User: I have a 93-residue minibinder designed against Mediator of RNA polymerase II transcription subunit 21 from Zymoseptoria tritici. How does it sit on the target?

Target: MDITDAPRTPPEADEREQYSQCVALIGERMFDDAVLLLRNLVAELEGRDRNAIPSKEFMLQEIGALRLLVHGLEGLGRDEEARRKEEEVEMKQLQLELMG

Starting binder: MKISKKEYEKLLILILKRLIAEDDDESYEEAEEEYEEFIEKYDPEDKERVEELAILAESAYDFFVGEVDDEDREELLEEMIEALKKAFEKLAN

The predicted pose of the binder on its target:
């Protein structure tokens, strides 16, 4: 627990493991399993960020997870839902650019 | 898809070179030119698969590495690359 790296802390080990599992599932073309796990990961990341001033690192972690979720949804042919999630990515990217 | 494992690894390296060079215009332009020259050999159908690899790598870079301090960067890059290699091996089949 090194608090000196709090604003730029890498993703938690269990979150990195979940992300890696989702990438592997997509490689196996198991998009429905990947999407289910990615929804949980995104919810966890957003819940962690709720009570703090967002850092660029936290925002990028959310963006990375959301971008993979968009890809998974497109793999399932759920294009309208993918589009809505992509809009969330675009909003976070704009917010990231405003963080100077 | 007819892209070999060795070609997937080269593609990953080229994609990461662009991502790592983001704030150095000369390095970024050089990496982008190298990437575009490398993918010119692929048919349109294979280029769609290459775009998927780029999406996976870009998303993973944002998640694992993003703007972490230099102290953590190499370890996180290695972990990210390992995860991507597993997925790329499945896509090569």
């Amino acid at each position: 627990m090194d608090i000196t790296d709090a604003p730029r802390t890498p993703p938690e080990a269990d979150e990195r493991e979940q992300y890696s599992q989702c990438v592997a599932l997509i490689g196996e073309r198991m998009f429905d399993d990947a999407v289910l796990l990615l929804r949980n990961l995104v919810a966890e990341l957003e819940g962690r960020d709720r009570n703090a001033i967002p850092s660029k690192e936290f925002m990028l972690q959310e963006i990375g997870a959301l971008r993979l979720l968009v890809h998974g949804l497109e793999g399932l042919g759920r294009d309208e839902e993918a589009r809505r999630k992509e809009e969330e990515v675009e909003m976070k990217q704009l917010q990231l650019e405003l963080m100077g | 898809m007819k892209i070999s494992k060795k070609e997937y690894e080269k593609l990953l390296i080229l994609i990461l070179k662009r991502l790592i060079a983001e704030d150095d215009d000369e390095s970024y332009e050089e990496a982008e030119e190298e990437y575009e020259e490398f993918i010119e050999k692929y048919d349109p159908e294979d280029k769609e698969r290459v775009e998927e690899l780029a999406i996976l790598a870009e998303s993973a870079y944002d998640f694992f590495v993003g703007e972490v301090d230099d102290e953590d960067r190499e370890e996180l890059l290695e972990e990210m690359i390992e995860a991507l290699k597993k997925a790329f091996e499945k896509l090569a089949n």

Model: The binder uses its third and fourth helices and the loop between them. In helix 3, F63 nestles among target residues including P11, R16, Y19 and Q61, while E52 reaches target R29 and H71, and E58 and D62 pair with target R67. The loop runs past target R8, P10 and E57, and helix 4 lies along the target from R16 to R29. All structures and changes in binding described here are computed, with no measurement to confirm them.

User: What happens with E67→D/A83→V?

Model: In the loop, E67 rests on target K56 and L60 and hydrogen-bonds through the backbone to E57; A83 in helix 4 touches target S20. The pair is predicted to improve binding and becomes the current lead. D67 keeps the backbone bond and forms a salt bridge with target R8, while the larger V83 reaches target V23 as well as S20. Either gain could be responsible.

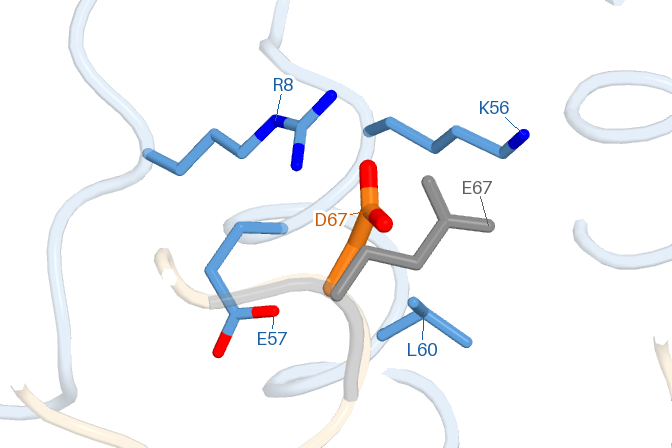
E67→D near target R8, K56, E57 and L60, with the old side chain gray, the new one orange and target residues blue. Each close-up shows one of several predicted models, with close polar atoms joined by dashes; the text follows the consensus of the predictions, so the two can differ.

User: What about S59→A/D62→L in helix 3?

Model: S59 hydrogen-bonds to target Y19 and touches G64 and R67; D62 touches target L60 and pairs with R67. The variant ranks about level with the current lead, which stays. A59 retains only the backbone bond to Y19, and L62 trades the salt bridge for packing against G64 and R67. Losses and gains may cancel.

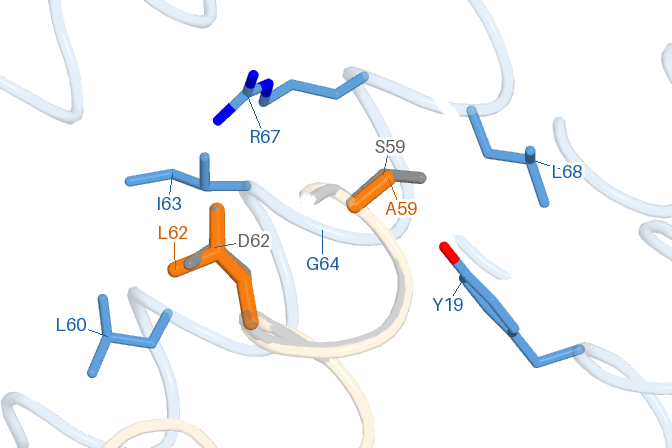
S59→A/D62→L with target Y19, L60, G64 and R67.

User: And E52→M/K90→R?

Model: E52 lies against target H71 and hydrogen-bonds to it, while K90 in helix 4 touches target G27 and pairs with E28. The calculation disfavors this variant. R90 reproduces the lysine's contacts, but M52 touches H71 without the hydrogen bond, and binder I55 slips off that histidine. The damage therefore seems likelier to lie at position 52.

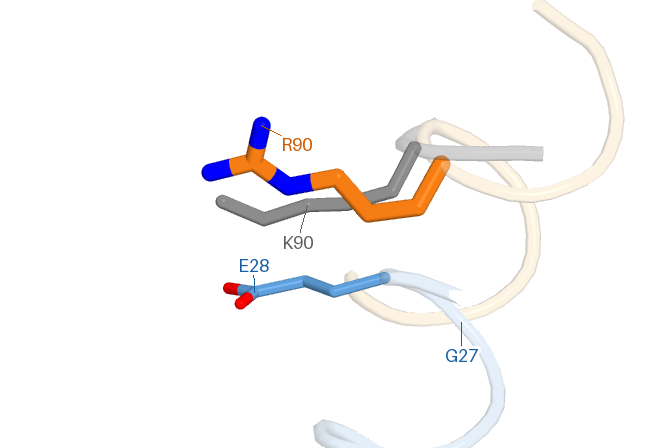
K90→R beside target G27 and E28.

User: How does E22→R/L56→V fare?

Model: E22 in helix 1 has no lasting contact with the target, and L56 in helix 3 only grazes target I26, L68 and H71. The modelled interface improves, making this the current lead. R22 also makes no lasting contact, but V56 settles against target V23 and L68. Binder E58 gains packing on target R67 and F88 on G27, although K90 packs less and S59 loses a hydrogen bond. The compact valine plausibly lets the helices seat better.

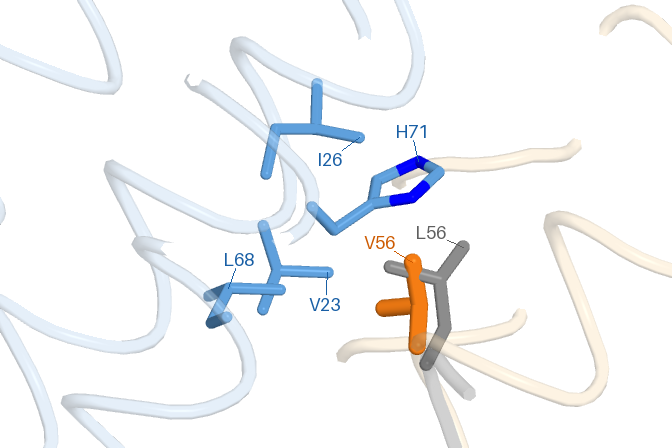
L56→V among target V23, I26, L68 and H71.

User: What does K86→V/A87→L do in helix 4?

Model: K86 has no steady partner, and A87 touches target V23. This variant ranks lower than the current lead. V86 stays clear of the target and L87 still touches only V23, while binder F88 leaves target G27 and K90 regains packing. The extra bulk may shift the helix without reaching anything new.

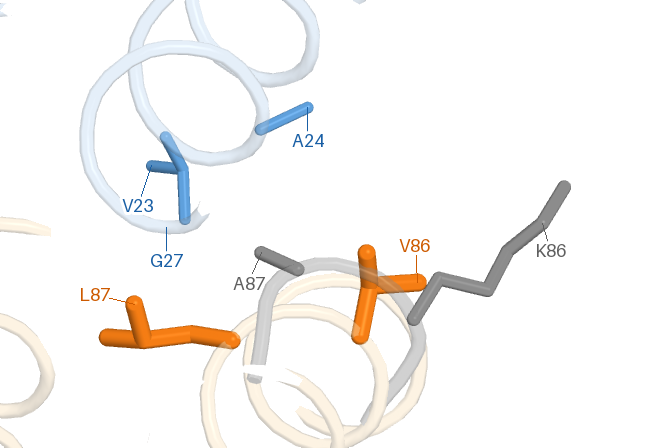
K86→V/A87→L near target V23, A24 and G27.

User: Suppose the substitutions are D67→M/L76→Y.

Model: In the current lead's model, D67 sits near the like charge of target E57, and L76 in helix 4 rests on target P10 and R16. The change is predicted to impair binding. M67 packs against target E57, L60 and Q61, but Y76 keeps only R16, and binder F63 loses its contact with target A65. Poorer packing around position 76 may outweigh whatever methionine adds.

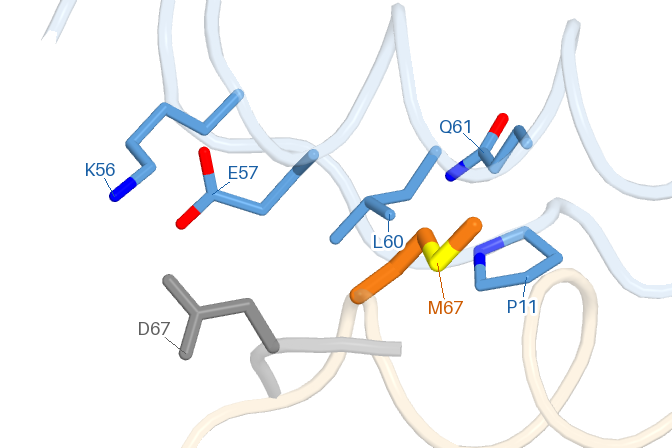
D67→M with target K56, E57, L60 and Q61.

User: How about E58→R/D62→E?

Model: Both original residues form salt bridges with target R67. The computed ranking is essentially unchanged, so the current lead stays. E62 preserves its bridge, whereas R58 lies against R67 despite their matching charges. One acidic partner may be enough, or small gains at binder S59 and D67 may compensate.

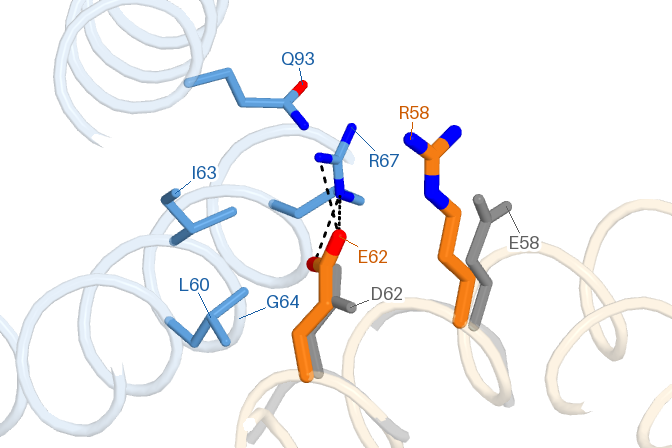
E58→R/D62→E around target L60, I63, G64 and R67.

User: What comes of E52→D/S59→E?

Model: E52 pairs with target R29 and hydrogen-bonds to H71; S59 touches target R67 and L68 and makes a backbone bond to Y19. The modelled interface deteriorates. D52 loses both polar links and hardly reaches H71, E59 gives up L68, and binder F63 loses target L41 and A65. Aspartate is probably too short at 52, and glutamate may be too large at 59.

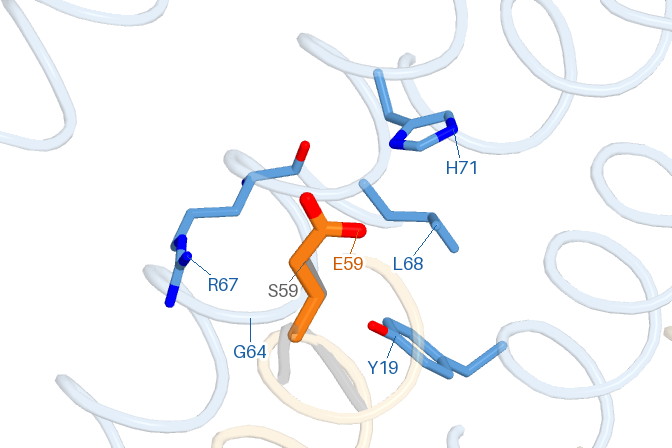
S59→E among target Y19, G64, R67, L68 and H71.

User: And E52→A/S59→D/D67→S together?

Model: These replace the links from E52 to target R29 and H71, the serine against target R67 and L68, and the aspartate near target E57. The variant ranks far lower. D59 adds a salt bridge to R67 and a hydrogen bond to the L68 backbone, and S67 bonds to target Q61. However, A52 scarcely meets H71, and binder A87 and F88 lose their contacts. The new polar bonds apparently cannot offset these losses, and an acid may itself be costly at 59.

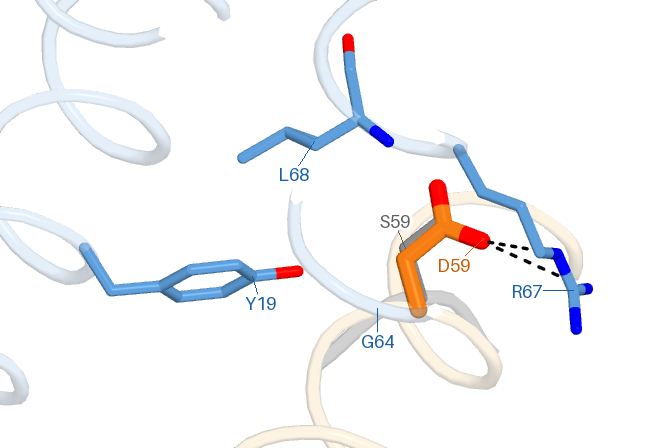
S59→D with target Y19, G64, R67 and L68.

User: What is the effect of F63→L/E79→A?

Model: F63 contacts target P11, E15, R16, Y19, L41, Q61 and A65, and E79 in helix 4 pairs with R16. The calculation strongly disfavors the variant. L63 keeps only P11 and Y19, and A79 loses touch with the target. Leucine probably underfills the space left by the ring, though the missing salt bridge could matter too.

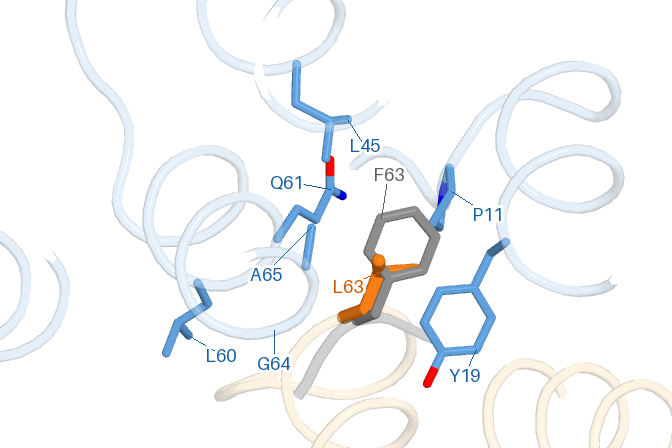
F63→L among target P11, Y19, L45, Q61 and A65.

User: What about F63→M/K90→Y?

Model: This replaces the same ring, along with the lysine paired with target E28. It is computed to be highly unfavorable. M63 reaches target E15, Y19, L45 and Q61 but loses P11, R16, L41 and A65, while Y90 only brushes target G27 and R29. A flexible chain seems a poor stand-in for a broad aromatic face, and tyrosine cannot supply the lost charge.

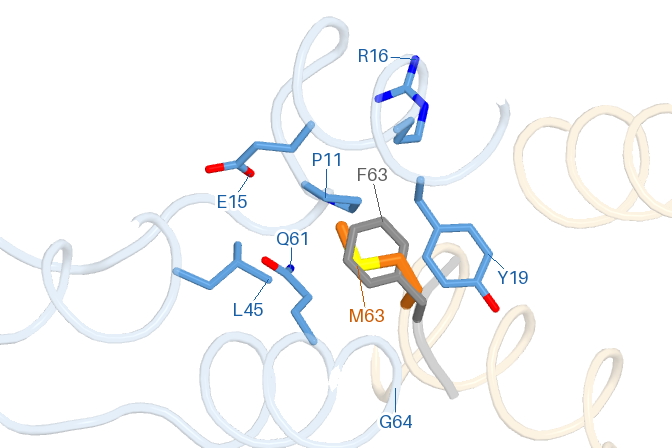
F63→M with target P11, E15, R16, Y19, L45 and Q61.

User: How does E58→L/F88→H compare?

Model: E58 lies against target R67 and pairs with it; F88 in helix 4 touches target G27. Predicted binding is impaired. L58 keeps the packing without the salt bridge, H88 makes no steady contact, and binder A87 leaves target V23. Since an earlier variant gives up the E58 bridge at no net cost, I suspect the polar histidine unsettles helix 4.

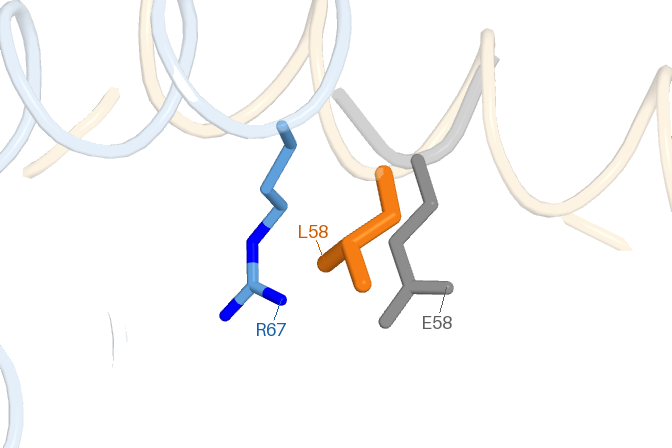
E58→L beside target R67.

User: And D67→E/L76→I?

Model: D67 is near target E57, and L76 touches target P10 and R16. The result ranks below the current lead. E67 recovers its original contacts and adds a salt bridge to target K56, but I76 no longer holds on to the target, and binder F63 loses target A65. Leucine's shape may matter at 76, although both replacements so far come with a change at 67.

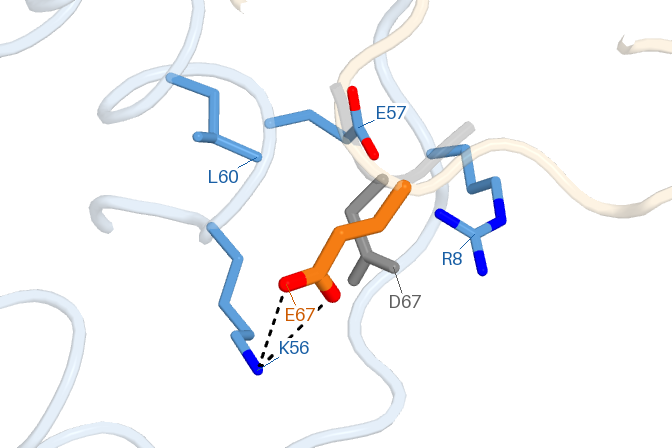
D67→E with target R8, K56, E57 and L60.

User: What happens with I55→R/S59→A/K85→N?

Model: I55 in helix 3 touches target H71, S59 sits by target Y19, R67 and L68, and K85 in helix 4 has no steady partner. The calculation favors this variant, which becomes the current lead. A59 keeps the serine's contacts, R55 only skims H71, and N85 stays off the target, while binder F63 and F88 each lose some packing. The contacts do not explain the gain, and S59→A also appears in an earlier neutral variant.

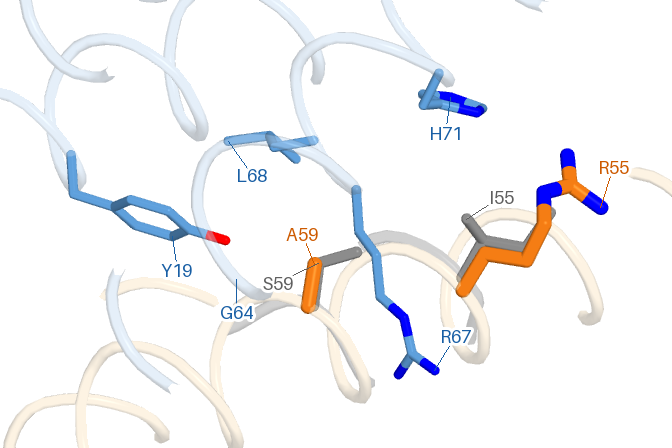
I55→R/S59→A near target Y19, R67, L68 and H71.

User: What does E52→V/V83→N do?

Model: E52 links target R29 and H71, and V83 rests on target S20 and V23. The modelled interface deteriorates sharply. V52 touches H71 without either polar link, and N83 hydrogen-bonds to S20 but abandons V23. Binder R55 gains a salt bridge to target E74, seemingly too little in return. Each substitution appears to put the wrong chemistry at its site.

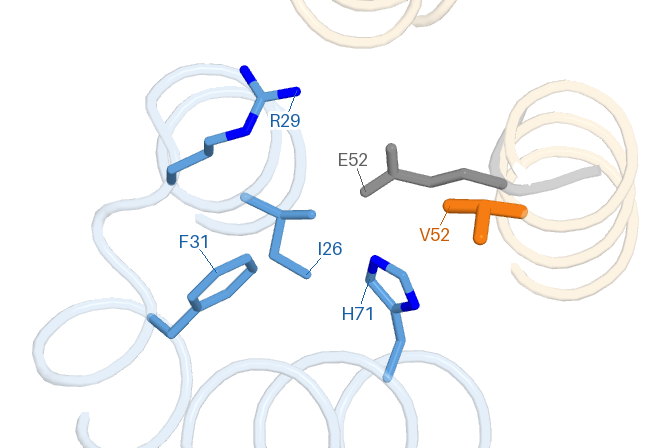
E52→V among target I26, R29, F31 and H71.

User: How about R22→Y/G66→E?

Model: R22 now lies near the like charge of target R67, and G66 in the loop grazes target E57 and L60. The change is computed to be unfavorable. Y22 makes no steady contact, and E66 packs on L60, but binder D67 loses its backbone bond to E57, V68 leaves target P10, and E58 packs less on R67. The loop may need glycine's flexibility to hold its shape.

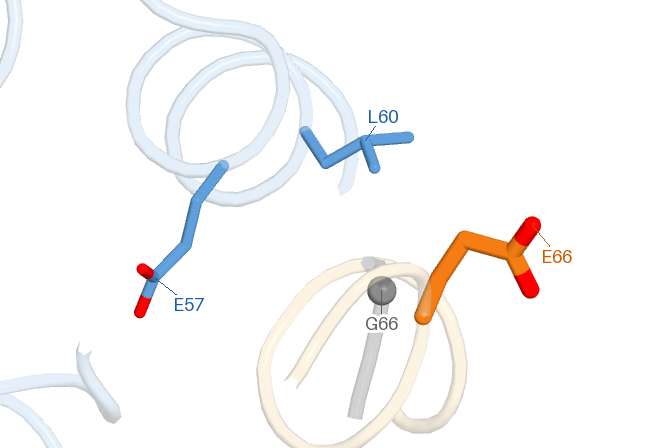
G66→E beside target E57 and L60.

User: And F63→M/D67→N?

Model: F63 contacts target P11, E15, R16, Y19, Q61 and G64, while D67 here pairs with target R8 and makes a backbone bond to E57. The variant ranks lower. M63 again reaches target L45 at the expense of P11 and R16, and the uncharged N67 loses both R8 and the backbone bond. Binder V68 also loses its bond to E57, and D72 leaves target P10, suggesting that the whole loop loosens.

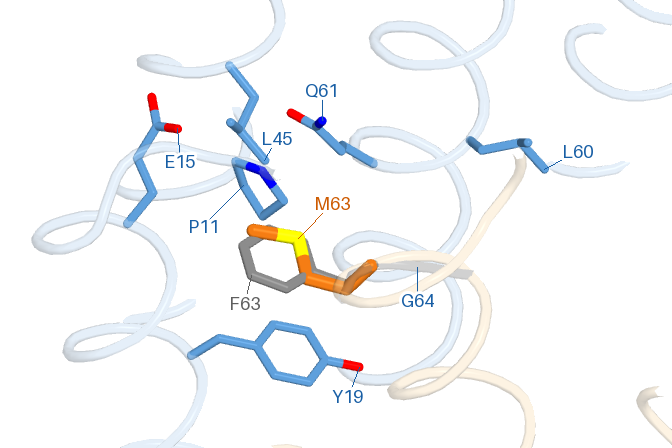
F63→M among target P11, E15, Y19, L45, Q61 and G64.

User: Which design is best overall?

Model: The current lead, carrying E22→R/I55→R/L56→V/S59→A/E67→D/A83→V/K85→N. It ranks far higher than the start, and its interface is predicted with confidence.

Final binder: MKISKKEYEKLLILILKRLIARDDDESYEEAEEEYEEFIEKYDPEDKERVEELARVAEAAYDFFVGDVDDEDREELLEEMIEVLNKAFEKLAN

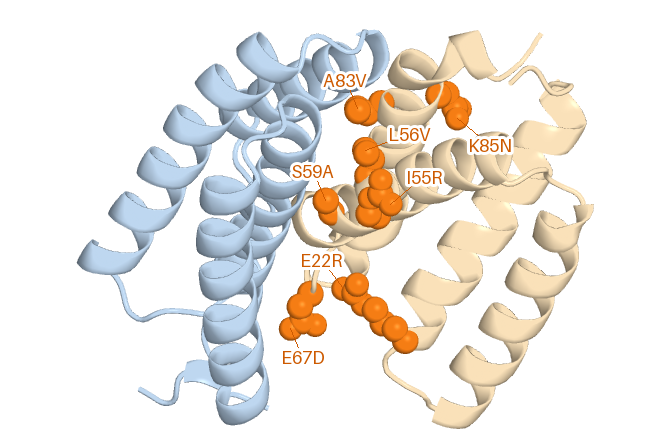
The final complex, with the target pale blue, the binder pale orange and side chains that differ from the start as orange spheres.

User: So what does this target want from a binder?

Model: The predictions favor phenylalanine at binder position 63, against target P11, R16 and Y19, and glutamate at 52, long enough to reach target R29 and H71. Every variant replacing either ranks lower, though no substitution is tested alone.

Around these, they favor compact nonpolar side chains: valine at 56 and 83 and alanine at 87, around target V23, and alanine at 59 by target L68. Leucine at 76 covers target P10, and G66 and D67 suit the loop beside target R8 and E57. The favored charges complement the target's, with E79 facing R16, K90 facing E28, and acids at 58 and 62 facing R67, although those two appear more forgiving.

The calculation disfavors variants with a smaller or more flexible residue at 63, a shorter or uncharged one at 52, acids at 59, polar residues at 83 or 88, or added bulk at 66 or 87. A new salt bridge or hydrogen bond is no guarantee of better predicted binding when existing contacts are lost alongside it.